# Designing a minibinder against lumazine synthase

The target is a bacterial 6,7-dimethyl-8-ribityllumazine synthase, or lumazine synthase, an enzyme of riboflavin biosynthesis. The site spans parts of two helices and the loops beside them, offering a mix of aromatic, aliphatic and polar groups. The binder is a helical protein of 67 residues.

Target sequence: MKTIEGDLTATTARFAIVAGRFNGFVVESMVTAAVDTLRRHGVDENSITLVRVPGAFELPIAVGKIIDQRNVDAVITLGAVIRGSTPHFEYVASQCASGIAAISRETGVPVSFGVLTTETIEQAIERAGTKMGNKGVDAAMTALEMVSLLRQLE

Starting binder sequence: QDYYEEIYAYYKKQAKELRKIIEKYFEDEDGDEEEIKILFKIYANMLKQLGEERKRFIEYIAEELRR

Predicted structure:
């Protein structure tokens, strides 16, 4: 059986991080962790572009634009949607995920999904660097692995 | 009633909730030193964001009063 699997060595790759400003107290922890993860795996900071948008709902359009107008190998999306912060909590998360998946499939550019959708602020903090790890690390690791994988698949 | 006022009010409320979370963490003697550092960094980010949103709200009020 032949297994093809990405690794974490795509150090010459160019990355965009698209991050929501809303709930930025949490999202900034994820941005810091994502950048740190890329740098610890050998990615040059000059190969990382940070794009800021108002909130998670704006992530798909910004992802589409950065892929169209820049030579990026992967995009990392970061955001936080907490119940009670918007009356369309579940709709925003669903539309964001669907839009990002469609863009990634249509363009062939991997787009990792680092958007927290939680019931409480405490749950968001748990996944932004405390009890449940950091979603920014996970999203960056996914992007690194996918670039490596896709380069093997052509 | 206004977008900027609602956003500022939201962050004021979240800052208050975050402080309660931190206080509750210190009531528990199981405090992990690394988690405490991260919690205070998040709190610092919250205070920074609250200040930025307060500034946007004040600037909005100033523009409305210019009419």
């Amino acid at each position: 059986m032949k297994t093809i699997e990405g690794d974490l060595t795509a150090t010459t790759a160019r990355f965009a991080i698209v991050a929501g400003r809303f709930n930025g107290f949490v999202v900034e922890s994820m941005v810091t962790a994502a950048v740190d993860t890329l740098r610890r795996h050998g990615v040059d900071e000059n190969s990382i572009t940070l794009v800021r948008v108002p909130g998670a709902f704006e992530l798909p359009i910004a992802v589409g634009k950065i892929i169209d107008q820049r030579n990026v190998d992967a995009v990392i999306t970061l955001g936080a949607v907490i119940r009670g912060s918007t009356p369309h909590f579940e709709y925003v998360a669903s539309q964001c995920a669907s839009g990002i998946a469609a863009i990634s499939r249509e363009t062939g550019v991997p787009v990792s999904f680092g958007v927290l959708t939680t019931e409480t602020i405490e749950q968001a903090i748990e996944r932004a660097g405390t009890k449940m790890g950091n979603k920014g690390v996970d999203a960056a690791m996914t992007a690194l692995e996918m670039v490596s994988l896709l380069r093997q698949l052509e | 009633q206004d977008y900027y006022e609602e956003i500022y009010a939201y962050y004021k409320k979240q800052a208050k909730e975050l402080r309660k979370i931190i206080e509750k963490y210190f009531e528990d003697e199981d405090g992990d030193e690394e988690e405490i550092k991260i919690l205070f960094k998040i709190y610092a980010n919250m205070l920074k964001q609250l200040g930025e949103e307060r500034k946007r709200f004040i600037e909005y009020i100033a523009e409305e009063l210019r009419r």

Each design below is compared with the working design, the best one found up to that point. All structures and binding effects here are model predictions, and experiments might show something different.

## 1. What does E6Q do on the first helix?

The binder's E6 has no lasting contact with the target, and E6Q removes its charge. Predicted binding is essentially unchanged. The glutamine finds no partner either, which probably explains the indifference. The starting sequence remains the working design.

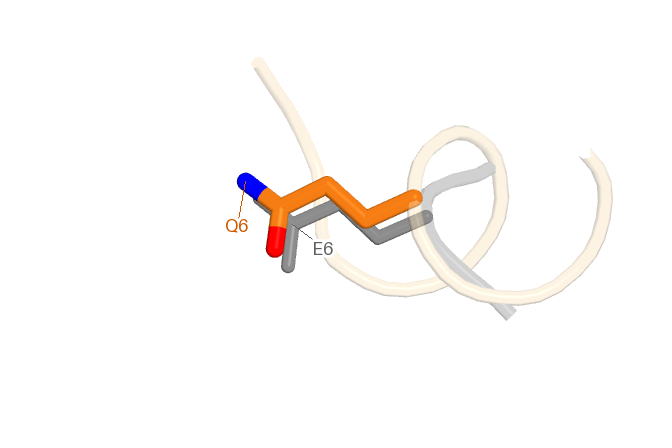
The E6Q substitution, with no target residue near enough to draw; in all close-ups the old side chain is gray, the new one orange and target residues blue. In every panel, a dashed line is a polar contact in that particular model; the text goes by what most predictions agree on, which may be fewer bonds.

## 2. How does the binder respond to I38S/L39V?

On the binder's second helix, I38 rests against target G129 and T130, and L39 against I125. With both shortened, the design is a comparable predicted binder and is not adopted. S38 hydrogen-bonds to the backbone of target G129, and V39 meets T130. Elsewhere, the gains include a salt bridge from binder K24 to target E122. New polar contacts may offset the lost hydrophobic bulk.

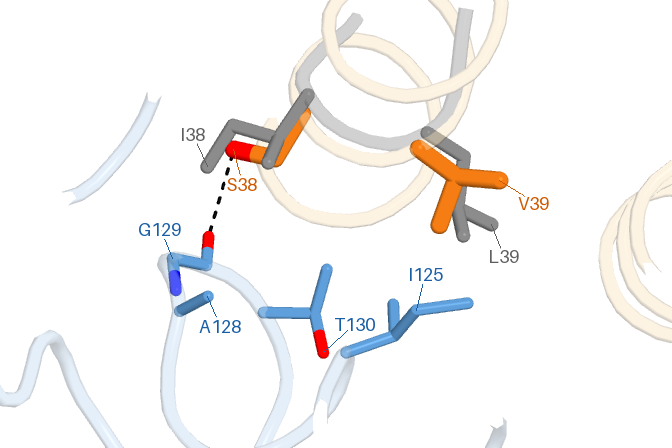
I38S/L39V beside target I125, A128, G129 and T130.

## 3. What happens with Y10W/Y11T?

Both binder tyrosines lie against target F22 and N23. Y10 also reaches S85 and hydrogen-bonds to N23, while Y11 reaches F25 and bonds to the N23 backbone. The Y10W/Y11T design is expected to be a weaker binder. It cannot be placed reliably on the target, so its contacts are unknown. Losing both tyrosines' hydrogen bonds is a plausible cause, though either substitution could be responsible.

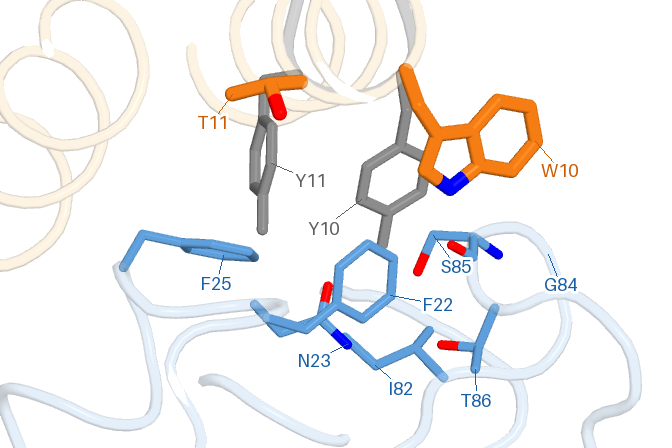
Y10W/Y11T with nearby target residues, including F22, N23, F25 and S85.

## 4. How do the phenylalanines of Q14F/E35F fare?

Binder Q14 only grazes target I121, while E35 lies against T130 and K131. Making both aromatic gives a poorer predicted binder. F14 settles against target I82 and I121, and F35 keeps T130 but loses K131. Removing an acid beside that lysine may hurt, or a ring may be too bulky at 14; the pair leaves this open.

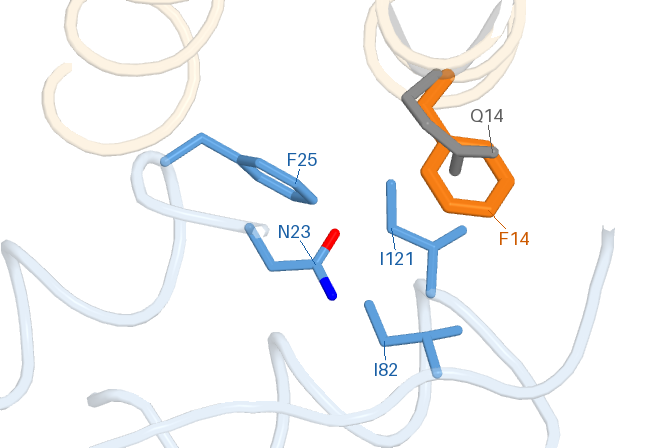
Q14F near target N23, F25, I82 and I121.

## 5. What is the effect of Y11F/N45P?

Y11F removes the hydroxyl from the binder tyrosine that bonds to the target's N23 backbone. N45P replaces a second-helix residue that touches target F25. The result is a far poorer predicted binder, with no dependable binding position. Proline lacks the backbone NH that a helix needs and may distort this one, though the missing hydroxyl could also contribute.

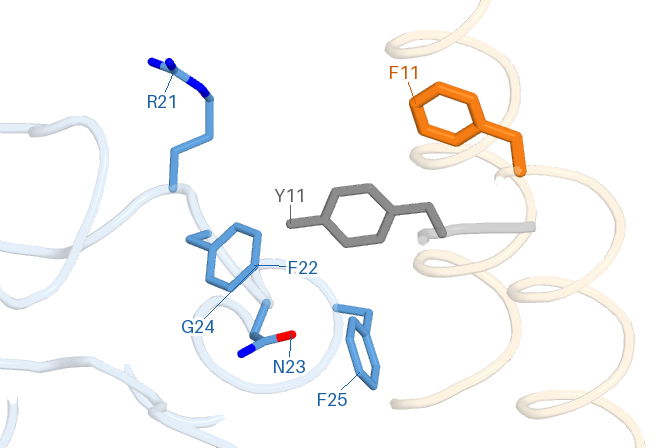
Y11F laid onto the earlier design's pose, beside target R21 through F25.

## 6. Where does L39F/M46K lead?

Binder L39 contacts target I125, and M46 contacts F25. With L39F/M46K, the design is expected to be a much weaker binder, and its placement becomes uncertain. Lysine brings a charge next to a hydrophobic ring, where shedding water would be costly. The larger side chain at 39 may add to the problem.

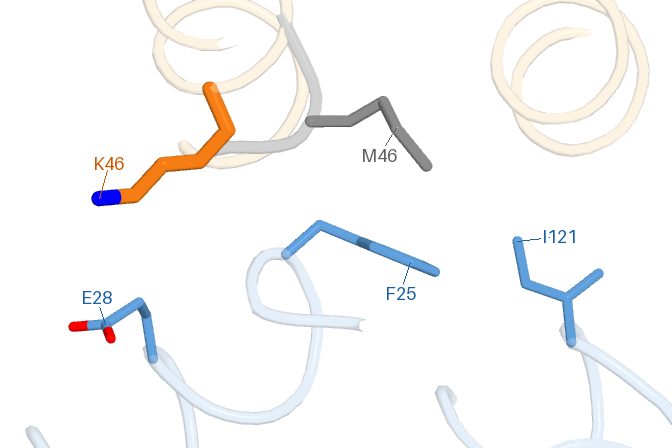
M46K laid onto the earlier design's pose, near target F25, E28 and I121.

## 7. How does histidine compare with tyrosine in Y10H?

Binder Y10 touches target F22, N23 and S85 and hydrogen-bonds to N23. Y10H alone makes a poorer predicted binder. The histidine holds no stable contact, although binder Q14 picks up a hydrogen bond to target N23 and a contact with F25. The smaller ring seems unable to span the two target loops that tyrosine joins.

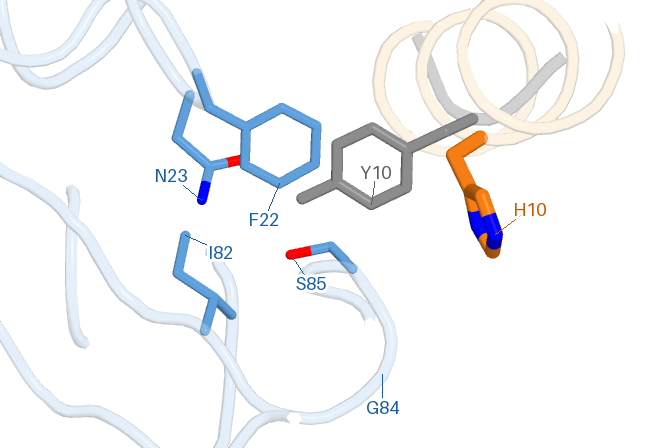
Y10H among target F22, N23, I82, G84 and S85.

## 8. What does K24A/I42M change?

Binder K24 has no persistent target partner, whereas I42 sits against target F25 and I125. After K24A/I42M, predicted binding is about the same, so the working design stands. A24 stays out of contact, while the longer M42 adds target V26 and A128. Meanwhile, binder Y11 loses its contact with target F25, and Q49 its bond to that residue's backbone. These gains and losses may cancel.

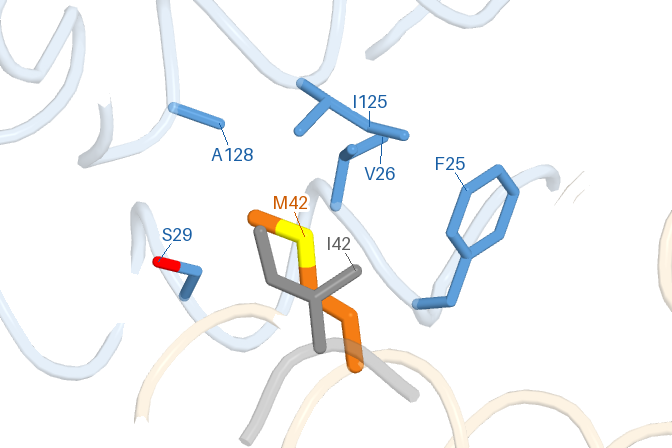
I42M with target F25, V26, S29, I125 and A128.

## 9. How does E17R/L18Q play out?

Both binder residues brush target I121, and L18 also skims I125. The E17R/L18Q design is expected to be a far weaker binder, and no trustworthy pose emerges. Such light contacts hardly explain so large a drop. Leucine may help hold the binder's helices together, or the charge reversal may be unfavorable.

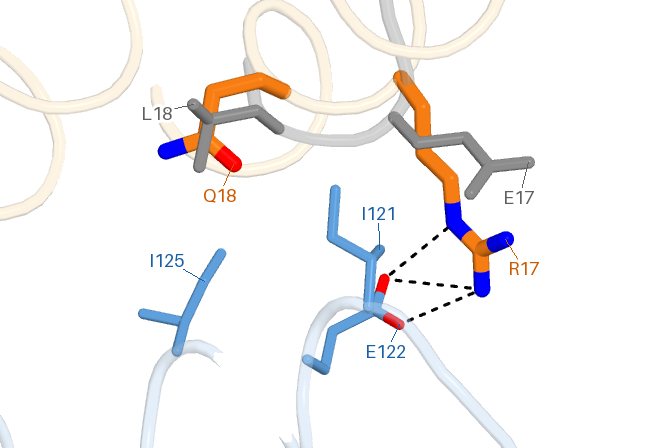
E17R/L18Q facing target I121, E122 and I125.

## 10. What does Y10F say about the hydroxyl?

Y10F keeps the binder ring that lies against target F22, N23 and S85, removing only its hydroxyl. This design is a poorer predicted binder, and where it sits is unclear. Since nothing else changes, the hydroxyl appears to matter, probably through the hydrogen bond to N23. Together with Y10H, this suggests that the position needs both tyrosine's reach and its polar tip.

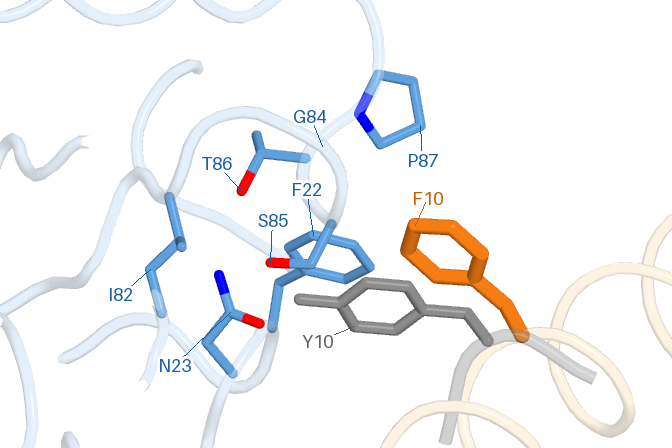
Y10F beside target F22, N23, I82 and G84 through P87.

## 11. What comes of L18R/I42V?

Binder L18 sits at the fringe of target I121 and I125, and I42 contacts F25 and I125. Combining L18R with I42V yields a much poorer predicted binder that has no reliable orientation on the target. Valine may leave a gap, and arginine brings charge to a hydrophobic patch. Both designs that make position 18 polar fare badly, but each carries a second substitution.

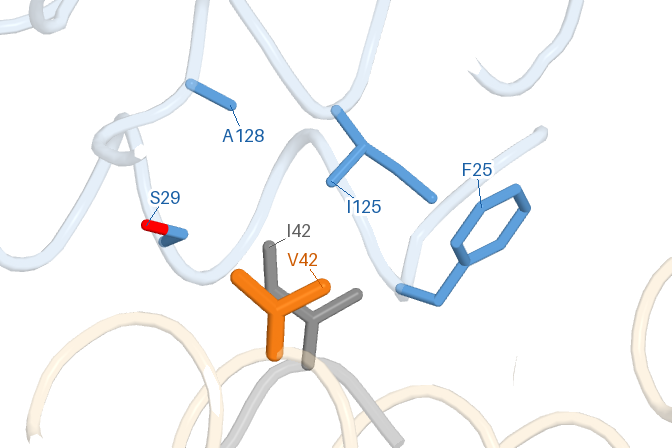
I42V near target F25, S29, I125 and A128.

## 12. How do I42M and N45I work together?

Binder I42 and N45 both touch target F25, and I42 also meets I125. The I42M/N45I design is expected to be a stronger binder and becomes the working design.

M42 again adds target V26 and A128, while I45 covers G24, F25 and E28. The binder's R56 no longer sits close to the like-charged target R21, although Y11 and Q49 again lose their links to F25. Broader hydrophobic cover around that ring plausibly helps. I42M brought no net gain alongside K24A, which points toward N45I or the combination, but N45I is never tested alone.

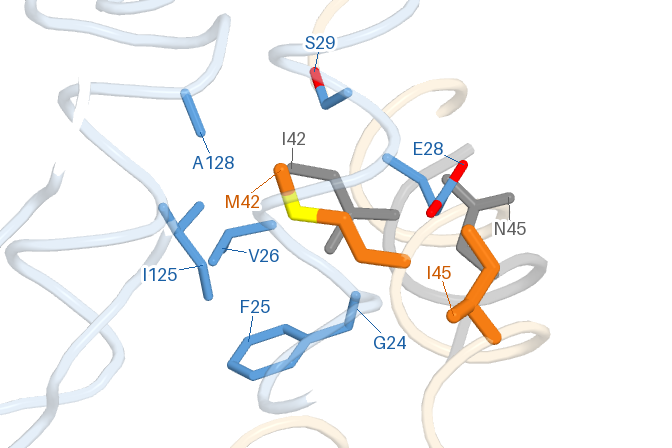
I42M/N45I with target G24, F25, V26, E28, S29, I125 and A128.

## 13. What follows from Y10E/I21A?

In the working design, Y10 touches target F22, N23, G84 and S85 and bonds to N23. Binder I21 lies against target I121 and E122. Y10E/I21A is a far poorer predicted binder and is set aside. E10 retains only F22, and A21 merely grazes E122 and I125. Binder R56 also returns to the vicinity of target R21. Stripping contacts from two places along the first helix probably accounts for the decline.

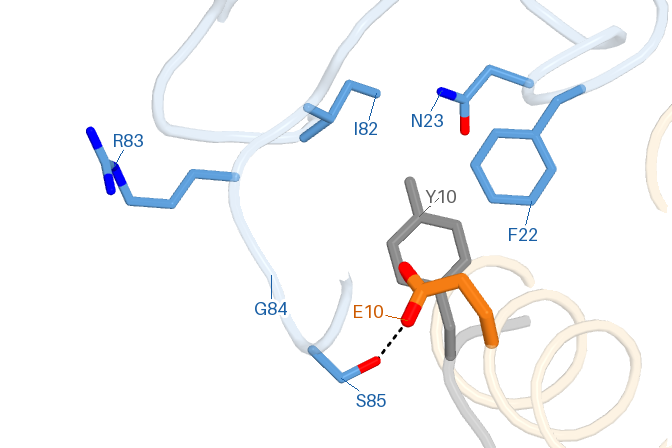
Y10E near target F22, N23 and I82 through S85.

## 14. What does a tryptophan do in E53W?

E53, on the binder's second helix, makes no consistent contact with the target. E53W gives a better predicted binder and is carried forward. The tryptophan has no stable target contact in this model either, so the contacts do not explain the gain. An indirect effect on the binder's shape or charge is possible.

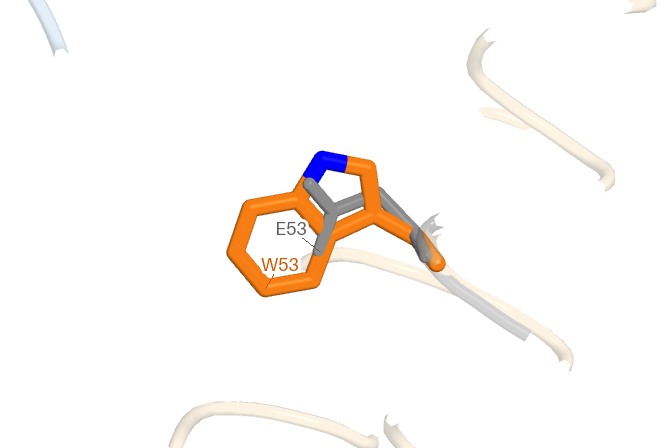
The E53W substitution, with no target residue close enough to draw.

## 15. How does the interface take Q14A/M46V?

Binder Q14 now rests on target I121, and M46 on F25. With both shortened, the design is expected to be a stronger binder, and Q14A/M46V joins the working design.

A14 and V46 both contact target F25, and binder Y11 regains it. Binder Y10 and K13 reach target I121, while a few contacts lapse, including that of M42 with V26. Smaller side chains may let the helices close around F25. That would fit the poorer result with Q14F, though neither substitution here is isolated.

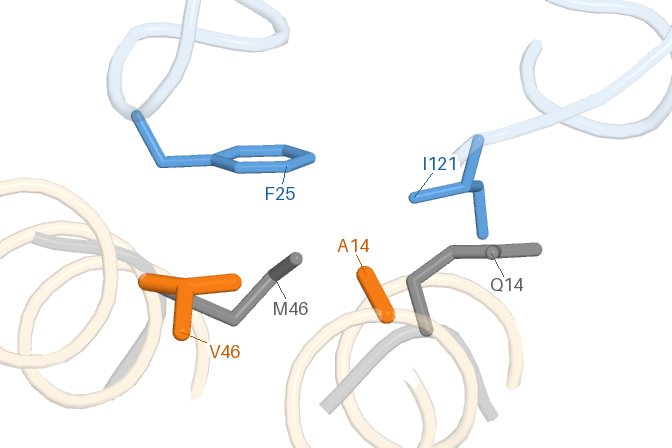
Q14A/M46V beside target F25 and I121.

## 16. What happens when Y11K brings in a lysine?

Binder Y11 lies against target F22 and F25 and bonds to the N23 backbone. Y11K is a poorer predicted binder, so tyrosine stays. The lysine touches target F22 and bonds to its backbone, but misses N23 and F25. Binder Q49 also loses its hydrogen bonds to target G24 and F25. Tyrosine's ring and hydroxyl may together position this loop against both binder helices.

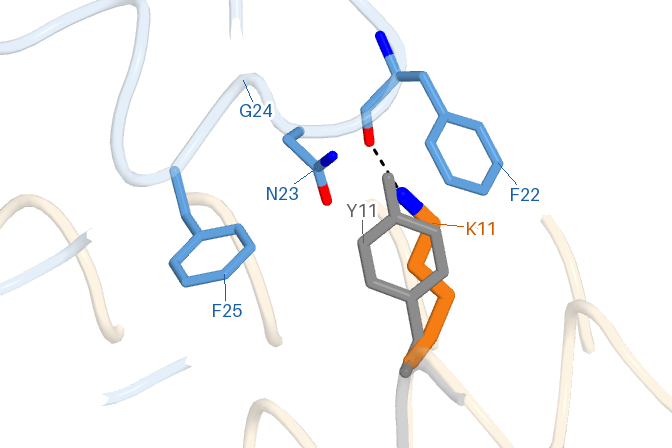
Y11K with target F22, N23, G24 and F25.

## 17. How does M42Y sit at the interface?

Binder M42 nestles among target F25, I125 and A128. Replacing it with tyrosine produces a design expected to be a much weaker binder, which is not kept. Y42 still contacts F25 and I125, and even hydrogen-bonds to S29 and the A128 backbone. However, binder K13 loses target I121, and I38 loses G129. The rigid ring may prop the surfaces apart, at a cost its new bonds cannot repay.

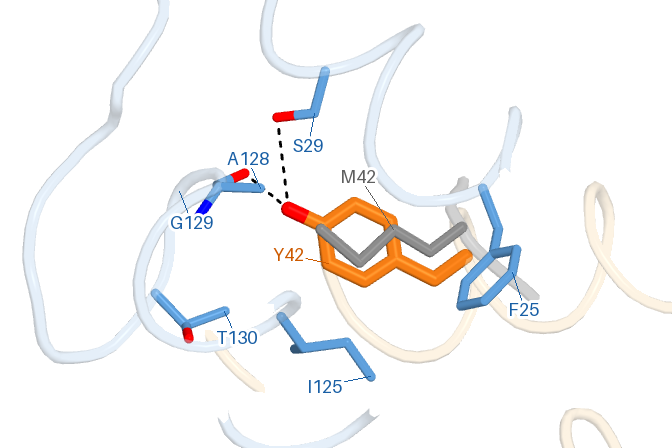
M42Y among target F25, S29, I125, A128, G129 and T130.

## 18. What is the result of pairing E6Q with L39F?

Binder E6 remains out of contact, and L39 now touches target T130. E6Q/L39F makes a poorer predicted binder, leaving the working design as it is. Q6 grazes target P87, and F39 meets I125 and T130. Three binder contacts disappear: K13 with target I121, L18 with I125, and Y25 with K131. Since E6Q was neutral earlier, the ring at 39 is the likelier cause, perhaps by displacing the first helix.

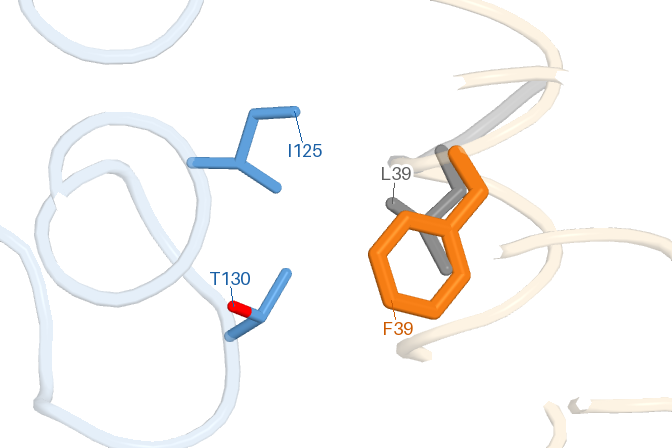
L39F beside target I125 and T130.

## What does this target want from a binder?

The best design overall carries Q14A/M42/I45/V46/W53 at the altered positions, from the substitutions Q14A/I42M/N45I/M46V/E53W. It is a far better predicted binder than the starting sequence, and its interface is modelled with confidence.

Final binder sequence: QDYYEEIYAYYKKAAKELRKIIEKYFEDEDGDEEEIKILFKMYAIVLKQLGEWRKRFIEYIAEELRR

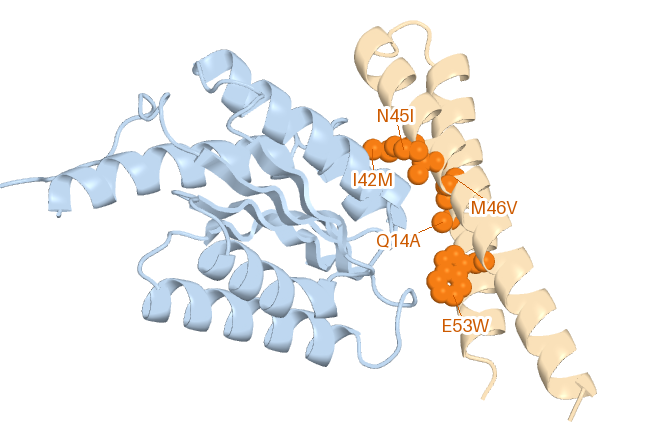
The final complex, with the target pale blue, the binder pale orange and the side chains that differ from the start shown as orange spheres.

The predictions favor a snug hydrophobic surround for target F25. Binder positions 14, 42, 45 and 46 supply it: alanine at 14, a flexible methionine at 42 that also reaches I125 and A128, and isoleucine and valine at 45 and 46. These substitutions arrived in pairs, so their individual shares are uncertain.

Along the target's R21–F25 stretch, the predictions favor tyrosines at binder positions 10 and 11, each combining ring contact with a hydrogen bond to N23. Binder Q49, never varied, bonds to the target backbone at R21, G24 and F25. Tryptophan is favored at 53 and touches target F22 in the final model, though its benefit appeared before that contact did. Binder L18 and I21, facing target I125 and E122, seem best left hydrophobic.

The models argue against replacing either tyrosine or putting one at 42. With less certainty, they also disfavor phenylalanine at 14 or 39, polar residues at 18, lysine at 46 and proline at 45. Extra contacts and hydrogen bonds do not ensure better predicted binding when they come at the expense of the fit elsewhere.